# A nanobody against an FCP1 homology domain

The target is an FCP1 homology domain-containing protein from Burkholderiales, possibly a single domain of it.

Target sequence: MARVRLIVFDLDETLVHATEVALPCAHSFRIGPYFVYVRPFASDLIRFCASHFDMAVWSSSSERYVEIVTAELFGTSYPVAFSWAVSKCVQKVDPKSNGYVYIKDLRKALKHGYAADEIIMIDDSPEKLQRQPTRHLCLTEFTGDPCDTELLGVIERVKAMAEM

Starting nanobody (VHH): QVQLQESGGGLVQPGGSLRLSCAASGRSISDYSMSWFRQAPGKEREFVAVAFRLTGSTFYADSVQGRFTVSRDDAKNTVYLQMNSLKPEDTAVYYCAILELKNWGYKIKYWGQGTQVTVSS

Computed backbone of the complex, before any changes:
């Protein structure tokens, strides 16, 4: 059984929430017209993962947005193996909604030295990880609640993985 | 109904120690992760420590790592917070909480009543 080597993080609704209308609580930073709120325990999770795993970012947002949010969350202290945006997703028609879904196919990380069974993807959207559903730590989406405790469950899980 | 009652707070000098207890009634804590939060005047409630049910591991906020120890005694239905090397910044009302795991995330299910800790010379 392959040991987990890489933790890949989604951004919006997983580690941050960005909105054009300020919430009643303090935002963490701004990007243009957006107030950005960092999910409770995001920095604790990143710091723990940095000591035990390689890390990467994969968001279905634009390249520029992904670049800025990655810099804010990871900075220079926490290197990432890659920071991918919507251009790395596979676009498919969703038969249920007849719109598009952007699939994060973990096999694309092979060229960076990671097999799909060595990767855990943290993401709020199960349809985006439909090609490797067993590698997906699916969370409830974050909408800015400062009392959100969802990431404590991820912390428990990655601590257990690090001890294997 | 579930009740969480904290005790053990008080006034202590910097560098001192306190041990908080949180006794649960109405439900066994063995099925839940147990956590401590605190709220200083004028600040939002912040995480302190968690004793995870599933793995038995613990996790701490950076500000208390190495000084505080969370533990649980499921037979007594009680969770503890041993606080050493206390600083004035630790002054707050301390709350225990029951966390319920849903999918891969925790939700706070019940809050305690709180106990005041004051670190002052």
């Amino acid at each position: 059984m392959a040991r987990v080597r890489l933790i890949v993080f989604d951004l919006d609704e997983t580690l941050v929430h960005a909105t054009e209308v300020a919430l009643p609580c303090a935002h963490s930073f701004r990007i243009g017209p957006y107030f950005v709120y960092v999910r409770p325990f995001a920095s604790d999770l990143i710091r723990f993962c940095a000591s035990h795993f390689d890390m990467a970012v994969w968001s279905s947002s634009s390249e520029r947005y992904v670049e800025i949010v990655t810099a804010e969350l990871f900075g220079t202290s926490y290197p990432v193996a890659f920071s991918w945006a919507v251009s790395k997703c596979v676009q498919k028609v969703d038969p249920k909604s007849n719109g598009y879904v952007y699939i994060k196919d973990l096999r694309k990380a092979l060229k960076h030295g990671y097999a799909a069974d060595e990767i855990i993807m943290i993401d709020d959207s199960p349809e985006k990880l439909q090609r490797q559903p067993t590698r997906h730590l699916c969370l409830t989406e974050f909408t800015g609640d400062p009392c959100d405790t969802e990431l404590l469950g991820v912390i428990e899980r990655v601590k257990a993985m690090a001890e294997m | 109904q579930v009740q969480l009652q904290e005790s053990g707070g008080g006034l202590v000098q910097p560098g001192g120690s306190l041990r908080l207890s949180c006794a649960a009634s109405g439900r066994s804590i063995s099925d839940y992760s147990m956590s401590w939060f605190r709220q200083a005047p004028g600040k939002e409630r912040e995480f302190v420590a968690v004793a995870f049910r599933l793995t038995g591991s613990t996790f701490y906020a950076d500000s208390v790592q190495g000084r505080f120890t969370v533990s649980r005694d499921d037979a007594k239905n009680t969770v503890y917070l041993q606080m050493n090397s206390l600083k004035p910044e630790d002054t707050a009302v301390y709350y225990c909480a029951i966390l319920e795991l849903k999918n891969w995330g925790y939700k706070i299910k019940y809050w305690g009543q709180g106990t005041q800790v004051t670190v002052s010379s």

Residues are numbered sequentially along each chain, not by an antibody scheme. All structures and binding changes here are computed, with none measured in the lab.

The site centres on a target helix running from T149 to A160, where hydrophobic L152 and I155 and the small G153 lie among charged E150, E156, R157 and K159. On one side are the target's F41, D44 and R47, and on the other is a strand bearing L137 and C138. The binder meets this surface with CDR2, CDR3 and part of its framework. Each variant is made from the best design so far and compared with it.

## CDR2 and CDR3 on the central helix

With F52K in CDR2, predicted affinity falls sharply. The binder's F52 rests against target L152 and E156, while the lysine variant yields no reliable complex. Lysine could in principle pair with the glutamate, but that seems a poor exchange for the ring's packing.

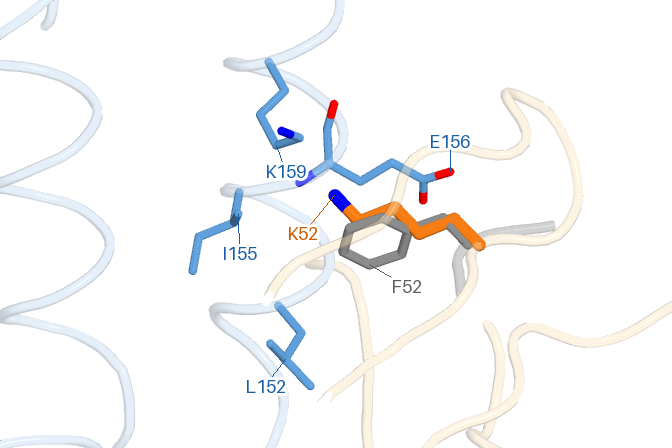
F52K is laid onto the earlier pose near target L152, I155, E156 and K159, with the old side chain gray, the new one orange and target residues blue. In every panel, a dashed line is a polar contact in that particular model; the discussion ignores those that don't recur across predictions.

V50R, also in CDR2, makes a far poorer predicted binder. The valine only grazes target L152, yet arginine leaves the nanobody without a clear placement. There is probably little room for a long, charged side chain beside that leucine.

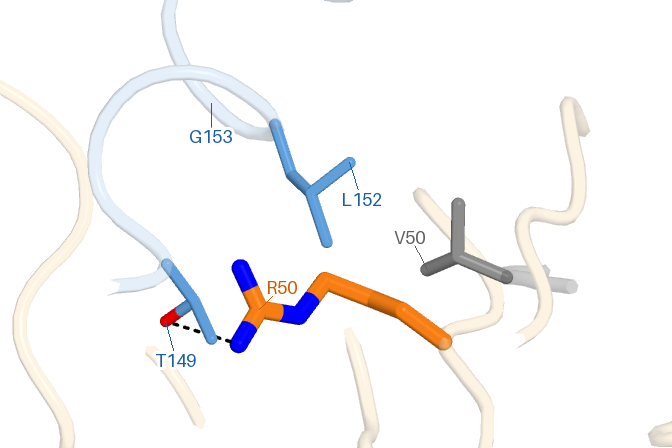
V50R is shown with target T149, L152 and G153.

The CDR3 pair G105Y+Y106H is far inferior by the score. Binder G105 lightly touches target L139 and E150. Binder Y106 covers target L152, G153 and E156 and hydrogen-bonds to T149, E150 and E156. The variant has no dependable pose, and the effects of the two swaps cannot be separated.

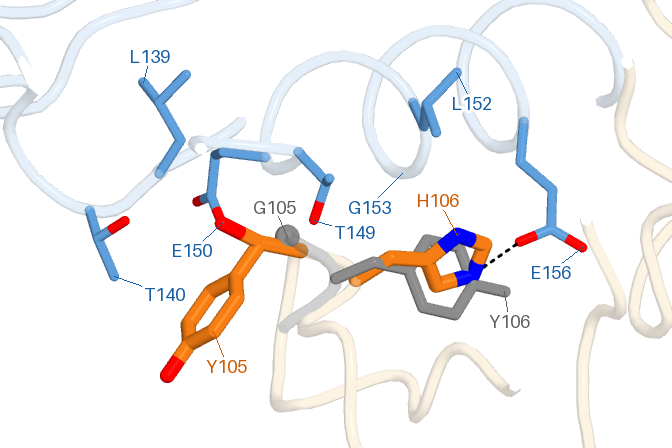
G105Y+Y106H is shown with target L139, E150, L152, G153 and E156.

## The CDR2 flank beside target D44 and I155

Predicted affinity is much lower with F59A. The binder's phenylalanine lies against target D44 and I155, and with alanine no convincing complex emerges. A methyl group is presumably too short to span that surface.

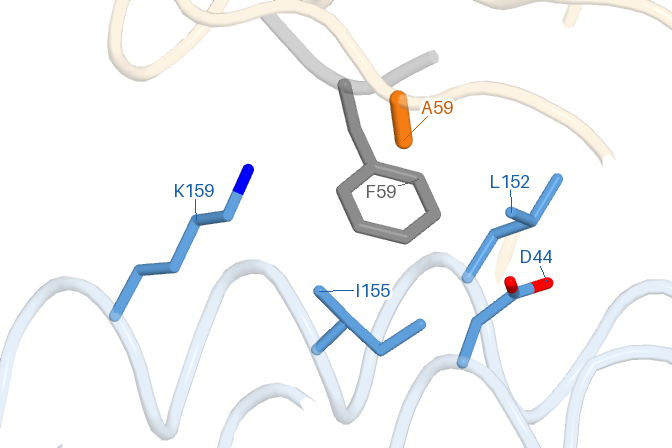
F59A is shown with target D44, L152, I155 and K159.

F59L+L99E is also a far poorer predicted binder, with an uncertain pose. Leucine keeps position 59 hydrophobic but lacks the flat ring, while glutamate puts a charge where CDR3's L99 brushes target L152. Either could be responsible.

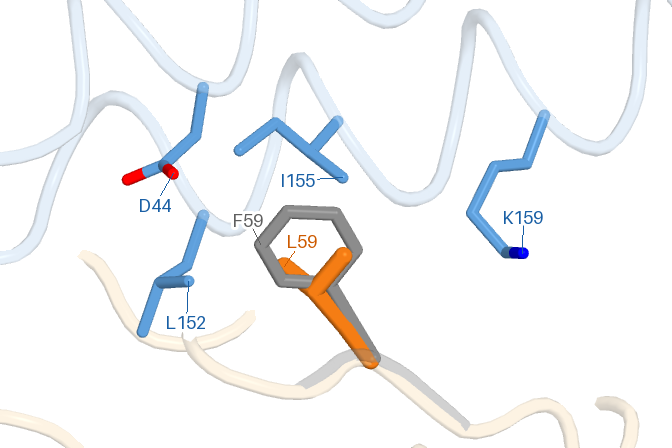
F59L is laid onto the earlier pose beside target D44, L152, I155 and K159.

## CDR3 over target E150 and G153

With Y106L, predicted affinity rises, and this variant becomes the best design so far. Leucine keeps the backbone hydrogen bonds to target T149 and E150 and the packing against L152 and G153, but gives up tyrosine's contacts with E156. Nearby, binder W104 gains a main-chain hydrogen bond with target C138. A more compact hydrophobic residue may let the loop settle better between helix and strand.

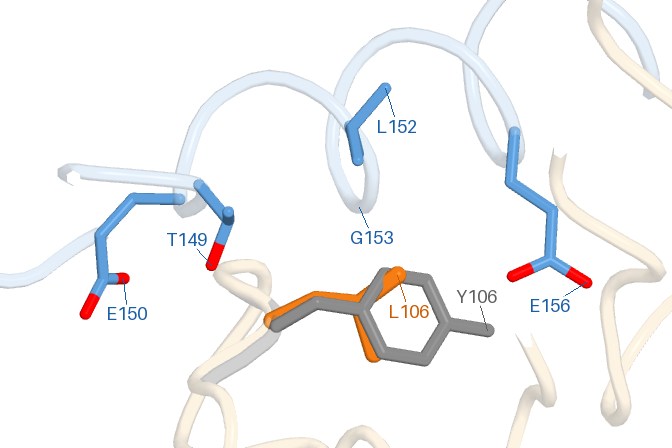
Y106L is shown with target T149, E150, L152, G153 and E156.

G105I lowers predicted affinity steeply. The glycine now skims target C138, L139 and E150, and isoleucine in its place gives no trustworthy pose. The loop may need either the clearance or the backbone freedom that glycine provides.

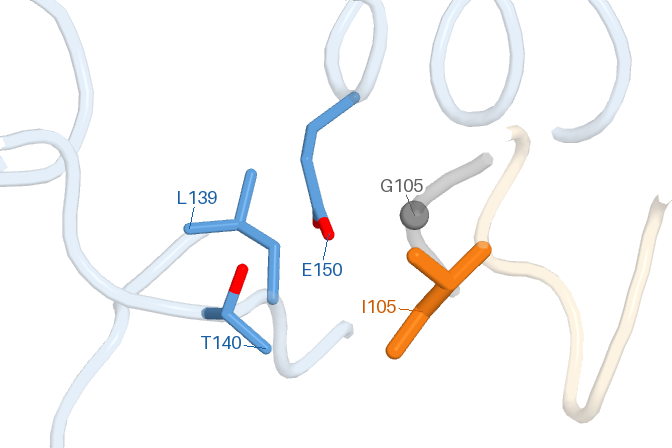
G105I is shown with target L139, T140 and E150.

## The loop tips at target E156 and C138

T55R+W104Y is inferior by the score. Binder T55 lies against target E156 and hydrogen-bonds to it through both backbone and side chain, whereas arginine merely brushes target E163. At position 104, tyrosine retains the packing against target L137, C138 and R157 and the main-chain bond with V154, but loses the one with C138. Both swaps remove hydrogen bonds, so either may contribute.

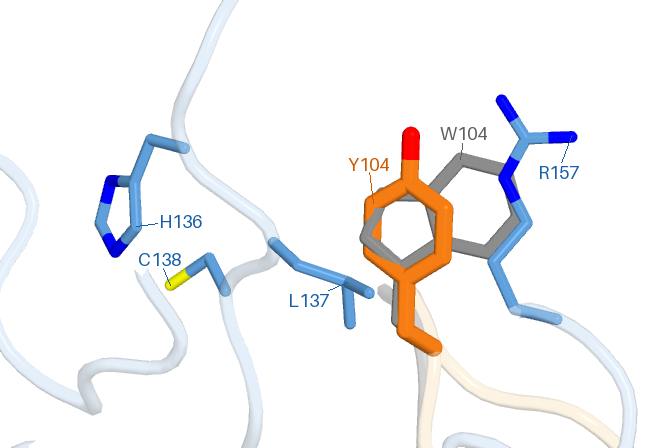
W104Y is shown with target H136, L137, C138 and R157.

Predicted affinity falls with L54S in CDR2. The leucine's backbone hydrogen bond to target E156 gives way to one from the serine side chain. The backbone bond may hold the loop more firmly than a freely rotating hydroxyl can.

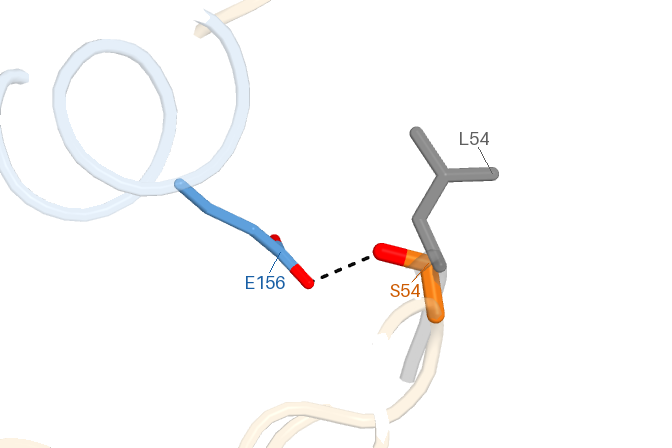
L54S is shown with target E156.

N103A, in CDR3, makes a poorer predicted binder. A glancing contact with target C138 is exchanged for one with R157, and neighbouring binder W104 loses its main-chain bond with target V154. This suggests that the asparagine helps shape the loop, although it makes little contact itself.

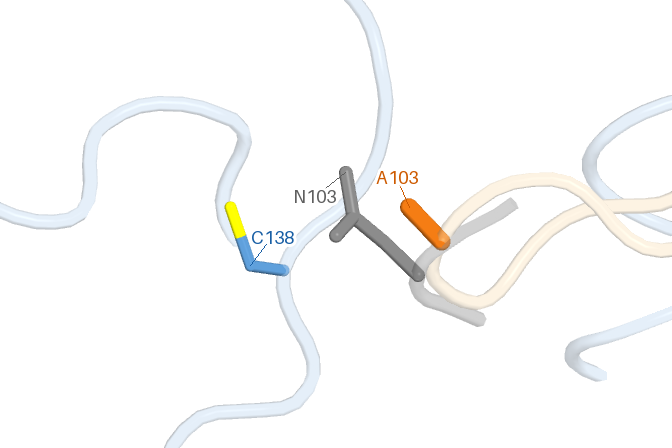
N103A is shown with target C138.

## Packing around target L152

For F52T+G105L, predicted affinity is far lower, and no reliable complex is found. Threonine removes the ring that covers target L152 and E156, while leucine adds bulk near target C138, L139 and E150. Single swaps have already shown both binder positions to be sensitive.

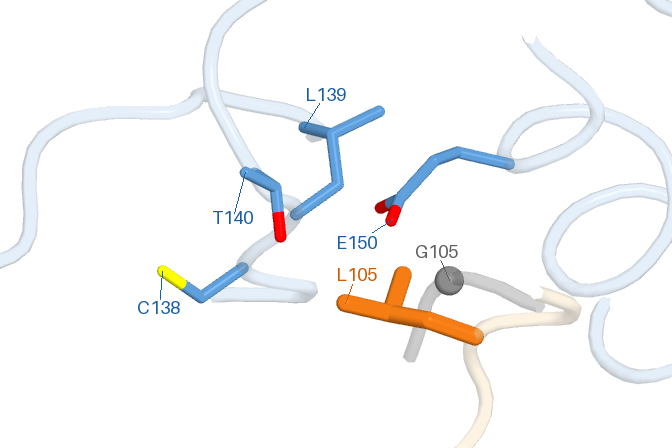
G105L is shown with target C138, L139, T140 and E150.

F52Y is far inferior by the score. Tyrosine preserves the packing against target L152 and E156 and adds a hydrogen bond to the backbone of L152, so the contacts do not explain the result. One possibility is that burying the hydroxyl costs more than its bond returns.

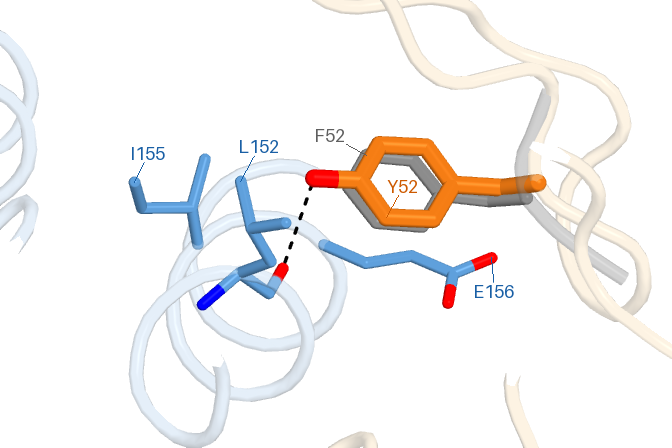
F52Y is shown with target L152, I155 and E156.

L106F+I108L brings a large fall in predicted affinity and leaves the pose unresolved. Before the swaps, binder L106 sits against target L152 and G153, and binder I108 against target T149. Both replacements are hydrophobic, which points to shape as the difficulty, without showing at which position.

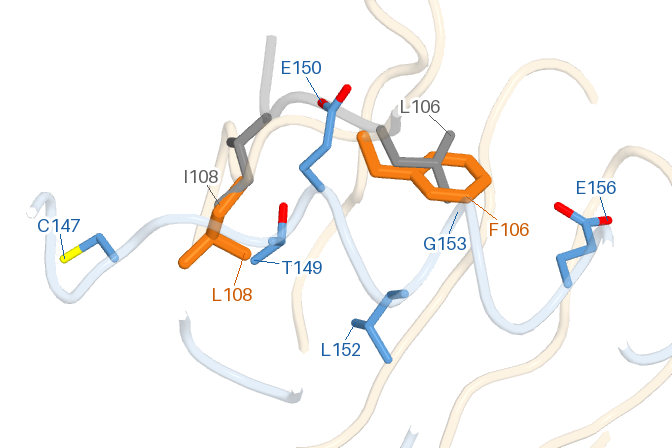
L106F+I108L is shown with target T149, E150, L152, G153 and E156.

F52H+L54R gives a much poorer predicted binder, again without a credible placement. Histidine offers target L152 a smaller, more polar ring, and arginine replaces a residue whose backbone bonds to target E156. The earlier swaps at position 52 cast suspicion on histidine, but this variant does not isolate it.

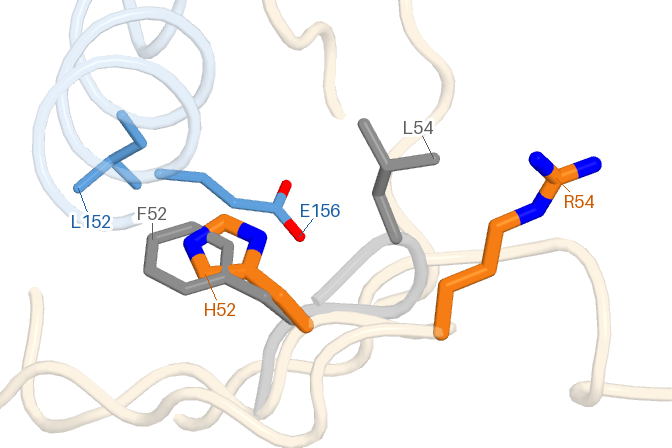
F52H+L54R is laid onto the earlier pose beside target L152 and E156.

## Between the target strand and R157

T58Y+W104N is superior by the score, and both swaps join Y106L in the best design so far. In CDR3, asparagine still lies against target L137 and C138 and keeps the main-chain bond with V154. It now bonds to the backbone of target C138 through its side chain, and a hydrogen bond to R157 replaces tryptophan's packing there. In CDR2, Y58 only grazes target K159, to which T58 made a backbone hydrogen bond, and binder F59 loses contact with target L152. An amide that both donates and accepts hydrogen bonds plausibly suits the strand edge, but neither swap is tested alone.

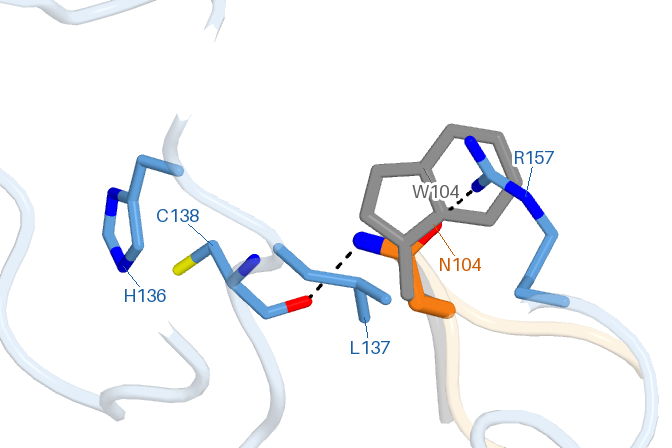
W104N is shown with target H136, L137, C138 and R157.

With N104W+L106Y, which restores the starting CDR3 while keeping Y58, predicted affinity falls sharply. Tryptophan lacks asparagine's hydrogen bonds to target C138 and R157. Tyrosine reaches target E156 again but loses the main-chain bond with E150. Binder K107 gains a salt bridge to target E150 and binder F59 returns to target L152, yet these do not compensate. The result supports N104 and L106 as a pair.

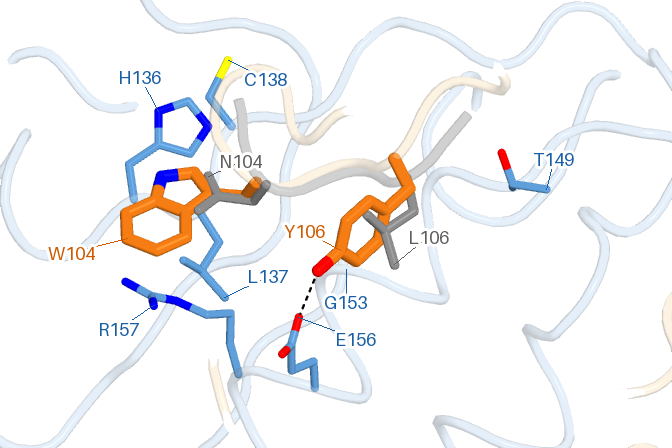
N104W+L106Y is shown with target L137, C138, T149, G153, E156 and R157.

## The helix glutamates

Predicted affinity is much lower for T55S+G105Q. Serine keeps all of threonine's contacts with target E156, while glutamine presses against target T140 and E150, where glycine made only light contact. The wider interface shifts: binder F37, F59 and D62 gain packing, but binder L54 loses its bond to target E156 and binder N104 leaves target L137. Bulk at position 105 is the likelier cause, though it is not isolated here.

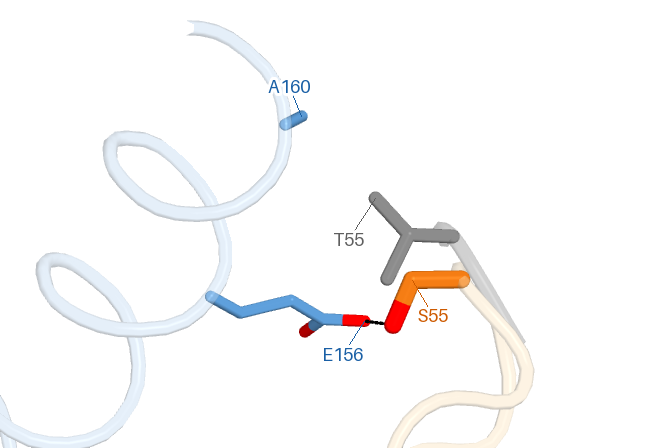
T55S is shown with target E156 and A160.

F52K, now made alongside Y58, N104 and L106, is again a far poorer predicted binder. Without the ring against target L152 and E156, no dependable pose emerges, so the changes elsewhere do not appear to relieve the need for it.

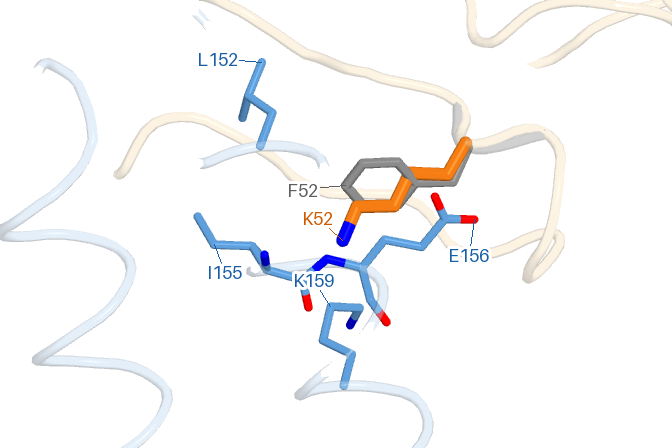
F52K is laid onto the earlier pose beside target L152, I155, E156 and K159.

## The interface as a whole

The best design overall carries T58Y+W104N+Y106L. Its predicted affinity is far higher than that of the starting nanobody, and its interface is modelled with confidence.

Final sequence: QVQLQESGGGLVQPGGSLRLSCAASGRSISDYSMSWFRQAPGKEREFVAVAFRLTGSYFYADSVQGRFTVSRDDAKNTVYLQMNSLKPEDTAVYYCAILELKNNGLKIKYWGQGTQVTVSS

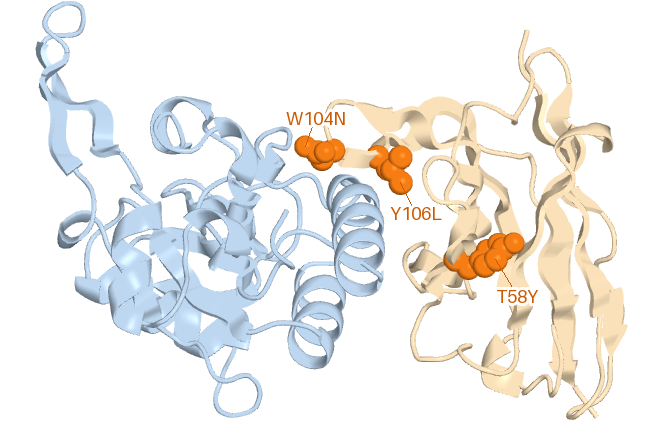
The final complex is shown with the target pale blue, the binder pale orange and the side chains from T58Y+W104N+Y106L as orange spheres.

The predictions favor a closely fitted hydrophobic cover for target L152, G153 and I155, supplied by binder F47, F52, F59 and L106, with binder I108 against target T149. Position 52 does best with phenylalanine, even over tyrosine. Position 59 needs more than a methyl group, and position 106 prefers leucine to tyrosine.

Around that core, they favor hydrogen bonds: from binder L54 and T55 to target E156, and from the CDR3 backbone to the helix. Asparagine at binder position 104, tested together with Y58, links target C138 and R157. Binder N103 and G105 are worth keeping despite their light contacts.

They disfavor positive charge at binder positions 50 and 52 and bulk at 105. Added contacts alone are a poor guide, since several variants gain them and still lose predicted affinity.